# Antibody variants against a bacterial carbonic anhydrase

Target, a bacterial carbonic anhydrase: MIDKLLERNRAWAAEREASDPGYFKRLSDQQSPEYLWIGCSDSRVPANVITGLDPGEVFVHRNIANVVHGSDINCLSVLQFAVEVLKVRHVIVCGHYGCGGVRAALEGATGLLDYWLHPVRRLARERRDLLDRIADAEGRIDKLCELNVALQVEMLARTPLLEEAWGRGQEIRIHGWCYGLKDGLIRDLACGRSGPRD

Starting antibody Fv: VH: EVTLKESGPALVKPTQTLTLTCTFSGFSLSESETGVGWIRQPPGKALEWLANILSDDNKYYNPSLKNRLTISKDTSKNQVVLTMTNMDPVDTATYYCARIYWGSLDVWGQGTMVTVSS VL: DIQMTQSPSSLSASVGDRVTITCLASEDLINLFAWYQQKPGKAPKLLIYAADDLESGVPSRFSGSGSGTDYTLTISSLQPEDFATYYCQQYEFESYTFGGGTKVEIK

The predicted pose of the binder on its target:
Amino acid sequence: MIDKLLERNRAWAAEREASDPGYFKRLSDQQSPEYLWIGCSDSRVPANVITGLDPGEVFVHRNIANVVHGSDINCLSVLQFAVEVLKVRHVIVCGHYGCGGVRAALEGATGLLDYWLHPVRRLARERRDLLDRIADAEGRIDKLCELNVALQVEMLARTPLLEEAWGRGQEIRIHGWCYGLKDGLIRDLACGRSGPRD
Amino acid sequence: EVTLKESGPALVKPTQTLTLTCTFSGFSLSESETGVGWIRQPPGKALEWLANILSDDNKYYNPSLKNRLTISKDTSKNQVVLTMTNMDPVDTATYYCARIYWGSLDVWGQGTMVTVSS
Amino acid sequence: DIQMTQSPSSLSASVGDRVTITCLASEDLINLFAWYQQKPGKAPKLLIYAADDLESGVPSRFSGSGSGTDYTLTISSLQPEDFATYYCQQYEFESYTFGGGTKVEIK
């Protein structure tokens, strides 16, 4: 079982080298992505596959429910590297409909997931009136997925990393997207931020 | 330079259908983060949002005017069309189209006055 | 539906005054919020988006602040060209809502 993944890797590398000689050498020489992806860990939502991007074209961070905690040194270190070293021009927060983490925030989570999902649970409580107007349980989860993406875009825009980058004139755009598991299409939520500001 | 211009009838009779066209230049509805919205303003009154259409063809309508509004786009002609059925004298207003850019309404047309009376 | 309650409905001020206009949302918002200026006979003009971001070409005497339900537009030193009606607006996804407007008049 696990050994077959190593076999698949050897076959994939051989196929790539045969069809494009020198591919791995060129890839090893540089990394200059235009994009940082902040997405959910959900196995059905791999950034490169759903956007048709090759290795080296997107810098990736993934976590449960695509949350940006203001004190999460892991996500913030990825953001710092993307902004200051790679100089990406786009940061993408991509959630997805039917998110298990968002569902857990609504239905109750325990342990570390409860701590991690607290911003999503607070968001759900603050927007209870909106969510309660949605009759369908899956519809409520999907709306909270969209609200969560917008919240994380706002959190990113308020990080010292982004504020300082825009303050020095660096062009970075933050996008809020939500991916449809049922149709494979990304929806732009129109909740993004762009800078620098005048 | 981004510009938008509203066109349509200045006078409509009660119960008739209003059709307004927004013709724009300086951007395309094939671009991400863009759309066109319609807003009206009765004389001496506040702004009231009517409908949005986004570059991905998502459409949103003011819930209080649902079933009276239809919005559509022709990206090749740089046009957006708003249709409003069953017009009434209370619908007398200046009608604006505006570009949606990253969610906000950053550039507005000059507006067109529509009077609903017999 | 999100209701936007704007206050005051009108105010009188002199050139050089600091002017503050407030807008209360009926629900907590995620700062997808804008301010517009409208002069008589003209289309509205975007001043502030994302609650506190200044639109290109807008003078720095205009500023926005707030979060959740409470939002504020401030003019630090009123100028003759600032006598106008101001509207707040939320733009969260599926439904846009404007406030009732605040008319700023010369004293």

The site spans helices, strands and loops. Its nonpolar residues include Leu147, Ala150 and Leu189, and its many basic ones include Arg127, Arg158, Arg173 and Arg193.

Antibody residues are marked HC (heavy chain) or LC (light chain), and unmarked residues belong to the target. Numbering is sequential along each chain. All structures and outcomes here come from computation rather than experiment. Each trial starts from the best design so far, called the parent.

## Trial 1

Q: Would HC Tyr60 to Val leave binding unaffected?

A: No, predicted binding drops sharply, and the parent stays. HC Tyr60, in CDR-H2, hydrogen-bonds to Arg187. Valine is short and has no hydroxyl, which may explain the loss, although the variant cannot be placed reliably on the target.

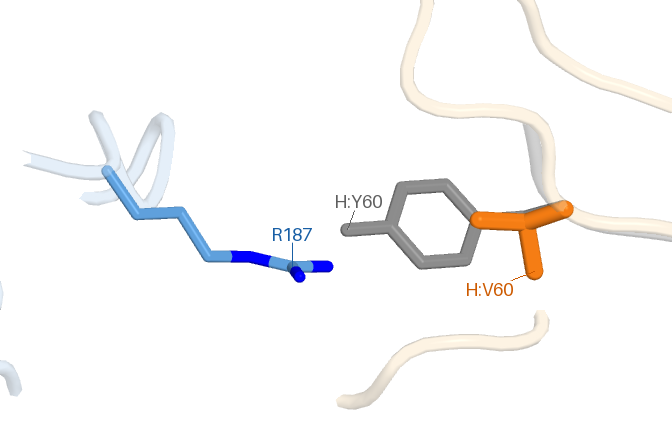
HC Tyr60 to Val near Arg187, overlaid on the parent's pose, with the old side chain gray, the new one orange and target residues blue. Dashes in these pictures mark polar contacts in a single prediction; the text follows the consensus of the predictions, so the two can differ.

## Trial 2

Q: Does HC Trp102 to Phe undermine what the parent does well?

A: No, it greatly improves predicted binding and is carried forward. Both rings at this CDR-H3 position rest against Arg173, His175, Gly192, Arg193 and Ser194. New hydrogen bonds link HC Asn58 to Arg187, HC Tyr101 to Arg173, and the backbones of HC Gly103 and Ala190. The smaller ring may let the loop settle closer.

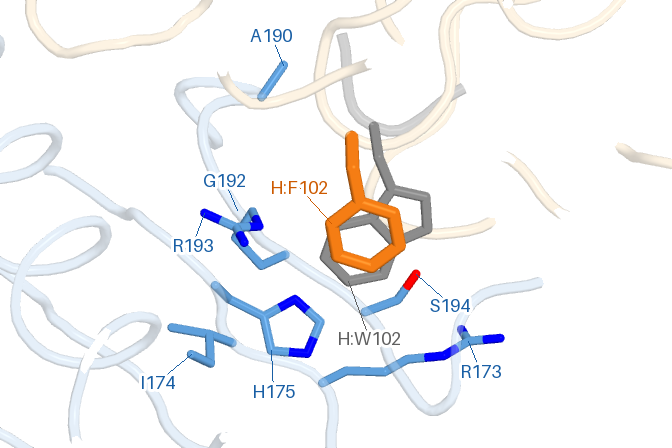
HC Trp102 to Phe among Arg173, His175 and Gly192 through Ser194.

## Trial 3

Q: Do LC Asp53 to Glu and LC Glu94 to Asp help or hurt?

A: They help predicted binding, and both are kept. In CDR-L2, the longer LC Glu53 retains the salt bridge to Arg193, lies against that residue and also pairs with Arg158. In CDR-L3, LC Asp94 preserves the bridge to Lys143, though it sits near the like-charged Glu146. HC Tyr101 gains contact with Arg197, while HC Asn58 loses its bond to Arg187. The added reach plausibly helps, but neither mutation is tested alone.

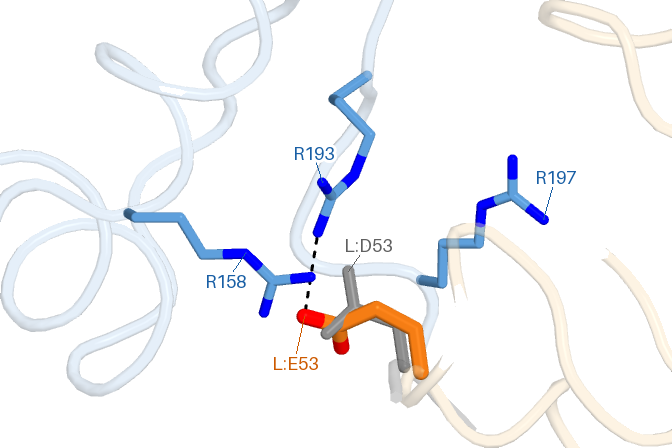
LC Asp53 to Glu with Arg158, Arg193 and Arg197.

## Trial 4

Q: Is binding enhanced by HC Asn58 to Glu with HC Phe102 to Asp?

A: No, modelled binding is diminished, so neither is kept. HC Glu58, in CDR-H2, turns a marginal contact with Arg187 into a salt bridge. HC Asp102 bridges to Arg173 and still meets Gly192, but gives up the ring's packing against His175, Arg193 and Ser194. The new charge pairs apparently fail to offset the costs, which could come from either mutation.

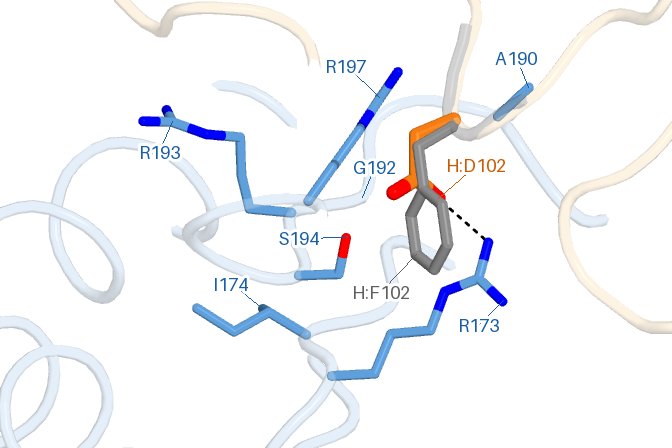
HC Phe102 to Asp with Arg173, Gly192, Arg193 and Ser194.

## Trial 5

Q: Do HC Gly103 to Gln and LC Ser56 to Thr weaken or strengthen binding?

A: They severely weaken predicted binding and are dropped. No dependable complex emerges. In the parent, HC Gly103 of CDR-H3 bonds backbone to backbone with Ala190, while LC Ser56 of CDR-L2 only grazes Arg197 and Asp198. Crowding at the glycine is the likelier cause, though this pair cannot establish it.

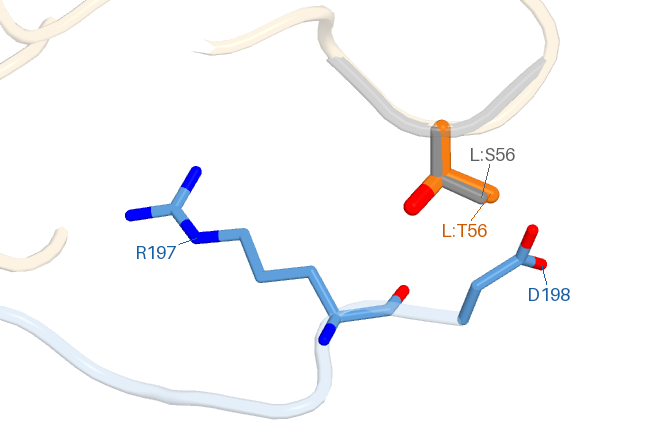
LC Ser56 to Thr near Arg197 and Asp198, overlaid on the parent's pose.

## Trial 6

Q: Would HC Phe102 to Trp with LC Tyr49 to Asn leave binding unaffected?

A: No, computed binding falls steeply, and the parent stands. Tryptophan touches the same residues as phenylalanine, but HC Tyr101 loses its hold on Arg173 and Arg197, and HC Gly103 its bond to Ala190. Framework residue LC Tyr49 bonds to and leans on Arg197, which asparagine hardly reaches, although LC Glu55 gains contact there. Trial 2 suggests that tryptophan accounts for at least part of the loss.

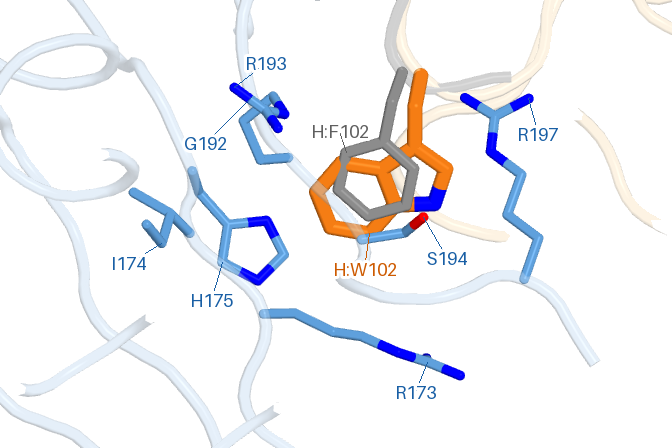
HC Phe102 to Trp with Arg173, His175, Arg193 and Arg197.

## Trial 7

Q: Does HC Tyr101 to Glu undermine the parent's strengths?

A: Yes, predicted binding is weaker, and the mutation is set aside. This CDR-H3 tyrosine hydrogen-bonds to Arg173 and lies against Arg197, whereas glutamate scarcely meets either. New contacts from HC Ser32, HC Glu33 and HC Leu54 do not compensate. The ring's reach seems to matter more than complementary charge.

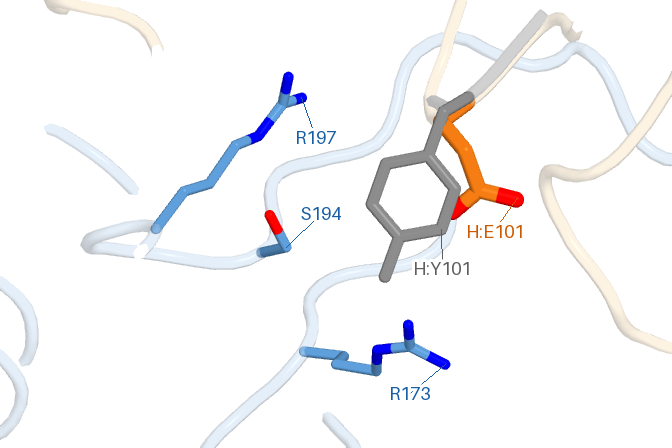
HC Tyr101 to Glu with Arg173, Ser194 and Arg197.

## Trial 8

Q: Do LC Ile30 to Leu and LC Asp94 to Glu help or hurt?

A: Neither: predicted binding is about the same, and the parent stays. In CDR-L1, leucine keeps isoleucine's contacts with Leu147 and Leu151 but loses Leu123 and Ala150. Either acid at LC position 94 pairs with Lys143 near Glu146. Together, these conservative swaps appear tolerated.

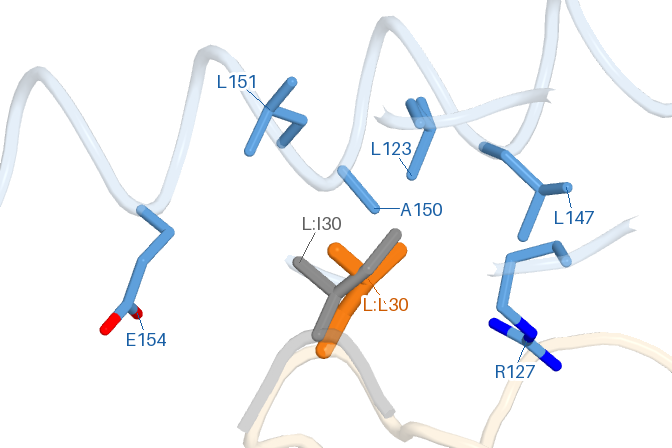
LC Ile30 to Leu among Leu123, Leu147, Ala150 and Leu151.

## Trial 9

Q: Is binding enhanced by HC Asn58 to Glu alone?

A: No, expected binding is greatly diminished, and the mutation is dropped. The asparagine only brushes Arg187, and the variant has no trustworthy placement. The contacts explain neither this loss nor why the same glutamate fares less badly in Trial 4.

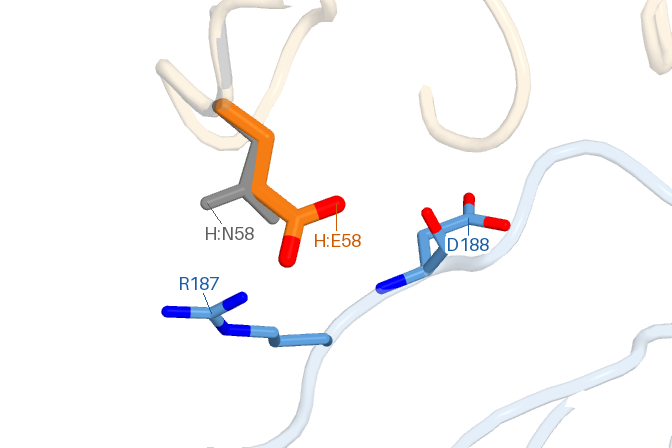
HC Asn58 to Glu near Arg187 and Asp188, overlaid on the parent's pose.

## Trial 10

Q: Does LC Asp28 to Asn weaken or strengthen binding?

A: Neither; modelled binding is roughly steady, and the parent remains. Both CDR-L1 residues touch Glu126 and bond through their backbone to Arg127. Asparagine removes a like-charge pairing with Glu126, so that repulsion probably costs little.

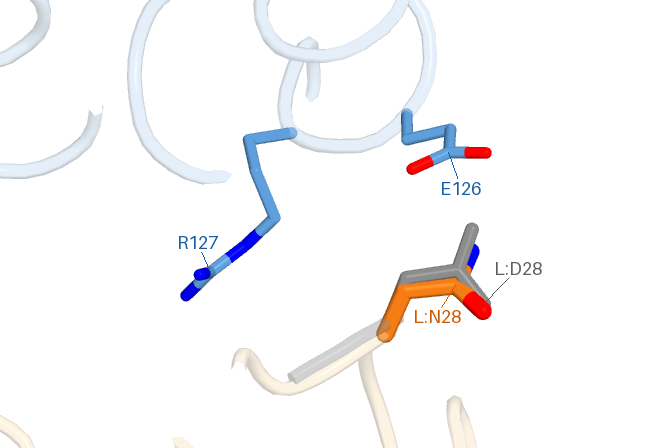
LC Asp28 to Asn beside Glu126 and Arg127.

## Trial 11

Q: Would HC Glu33 to Tyr with LC Asp52 to Glu leave binding unaffected?

A: No, predicted binding drops heavily, and neither is kept. In the parent, HC Glu33 of CDR-H1 rests on and hydrogen-bonds to His175, and its backbone bonds to Asp188. LC Asp52 of CDR-L2 forms a salt bridge with Arg158. The variant's binding mode is uncertain, so either tyrosine's bulk or the longer acid could be responsible.

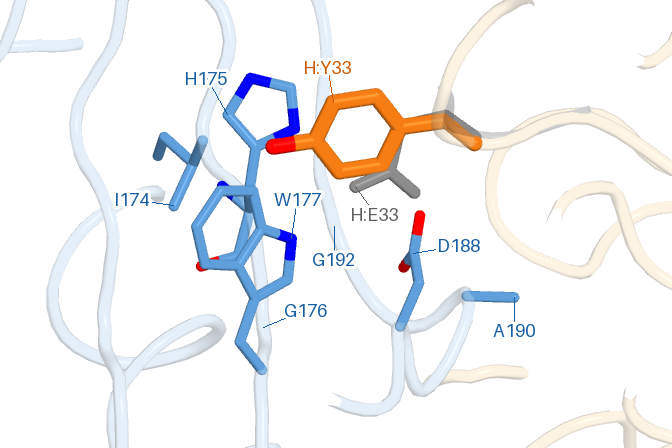
HC Glu33 to Tyr near His175 and Asp188, overlaid on the parent's pose.

## Trial 12

Q: Does LC Tyr49 to Leu undermine what the parent does well?

A: No, it keeps pace in the prediction, though it is not adopted. Leucine still lies against Arg197 without the hydrogen bond. HC Tyr101 loses contact with Arg197 and LC Glu53 its bridge to Arg158, while HC Asn58 gains contact with Arg187. Nonpolar bulk may be enough here.

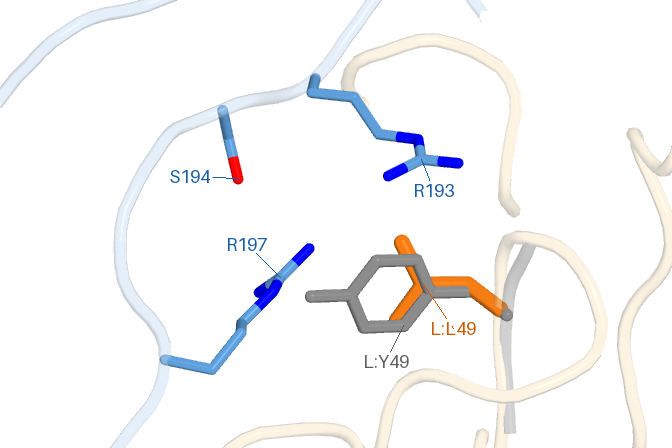
LC Tyr49 to Leu with Arg193, Ser194 and Arg197.

## Trial 13

Q: Does LC Phe93 to Asn help or hurt?

A: It hurts predicted binding badly and is discarded. This CDR-L3 ring nestles among Glu146, Leu147, Ala150, Leu189 and Cys191. A small polar amide probably cannot fill that largely hydrophobic patch, although there is no reliable model of the variant complex to inspect.

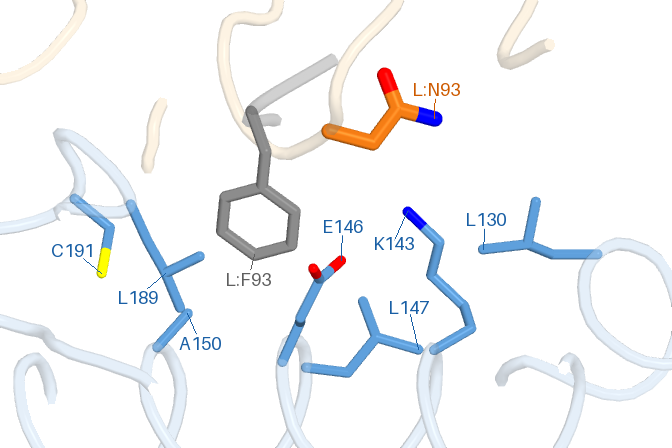
LC Phe93 to Asn near Leu147, Ala150, Leu189 and Cys191, overlaid on the parent's pose.

## Trial 14

Q: Is binding enhanced by HC Gly103 to Asn?

A: No, computed binding is much diminished, and the glycine stays. As with glutamine in Trial 5, no convincing complex forms, and this time the position is isolated. The backbone bond to Ala190 may require glycine's small size or flexibility.

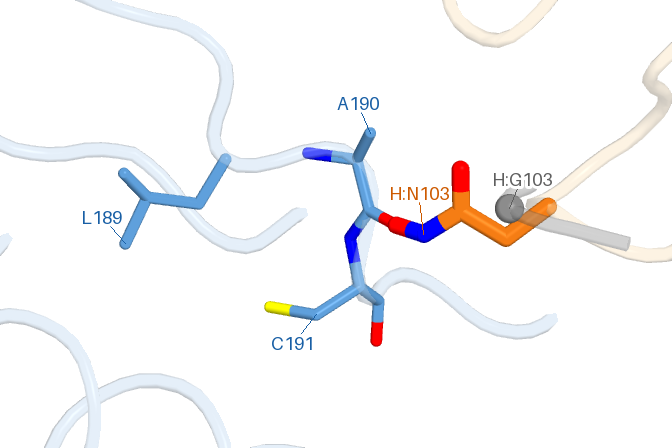
HC Gly103 to Asn with Leu189, Ala190 and Cys191.

## Trial 15

Q: Does HC Glu33 to Asp weaken or strengthen binding?

A: Neither; predicted binding holds about steady, and the parent is retained. Aspartate keeps the packing and hydrogen bond with His175 and the backbone bond to the like-charged Asp188. Either acid seems to fit.

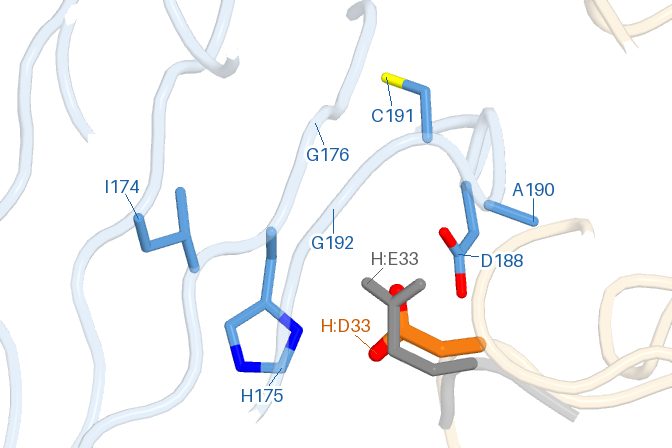
HC Glu33 to Asp beside His175 and Asp188.

## What the target wants

The best design overall: VH: EVTLKESGPALVKPTQTLTLTCTFSGFSLSESETGVGWIRQPPGKALEWLANILSDDNKYYNPSLKNRLTISKDTSKNQVVLTMTNMDPVDTATYYCARIYFGSLDVWGQGTMVTVSS VL: DIQMTQSPSSLSASVGDRVTITCLASEDLINLFAWYQQKPGKAPKLLIYAADELESGVPSRFSGSGSGTDYTLTISSLQPEDFATYYCQQYEFDSYTFGGGTKVEIK

It carries HC Trp102 to Phe, LC Asp53 to Glu and LC Glu94 to Asp. Its predicted binding is far better than the start's, and its interface is modelled with confidence.

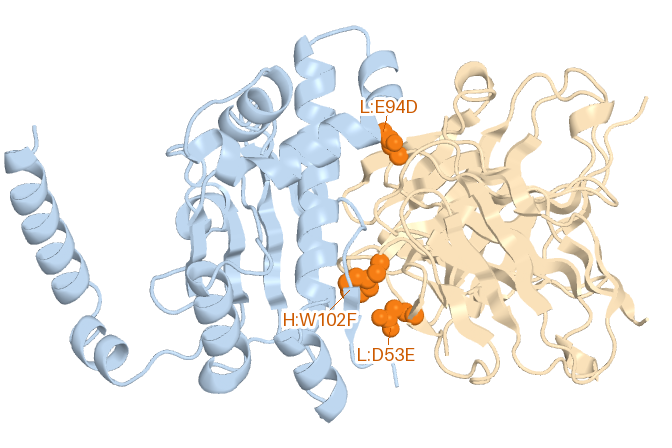
The final complex, with the target pale blue, the antibody pale orange and side chains that differ from the start as orange spheres.

The predictions favor a close-fitting CDR-H3: HC Tyr101 reaching Arg173 and Arg197, HC Phe102 rather than tryptophan, and HC Gly103 against Ala190. They also favor LC Phe93 on the hydrophobic patch and HC Tyr60 near Arg187.

Around these, acids at LC positions 27, 52, 53, 55, 92 and 94 pair with the target's basic residues, though their separate contributions are untested. There is latitude for either acid at HC position 33, Asp or Asn at LC position 28, and Tyr or Leu at LC position 49.

The predictions disfavor replacing the key rings with small or charged residues, enlarging HC Gly103, and placing glutamate at HC position 58. A nearby target arginine is not reason enough to add an acid.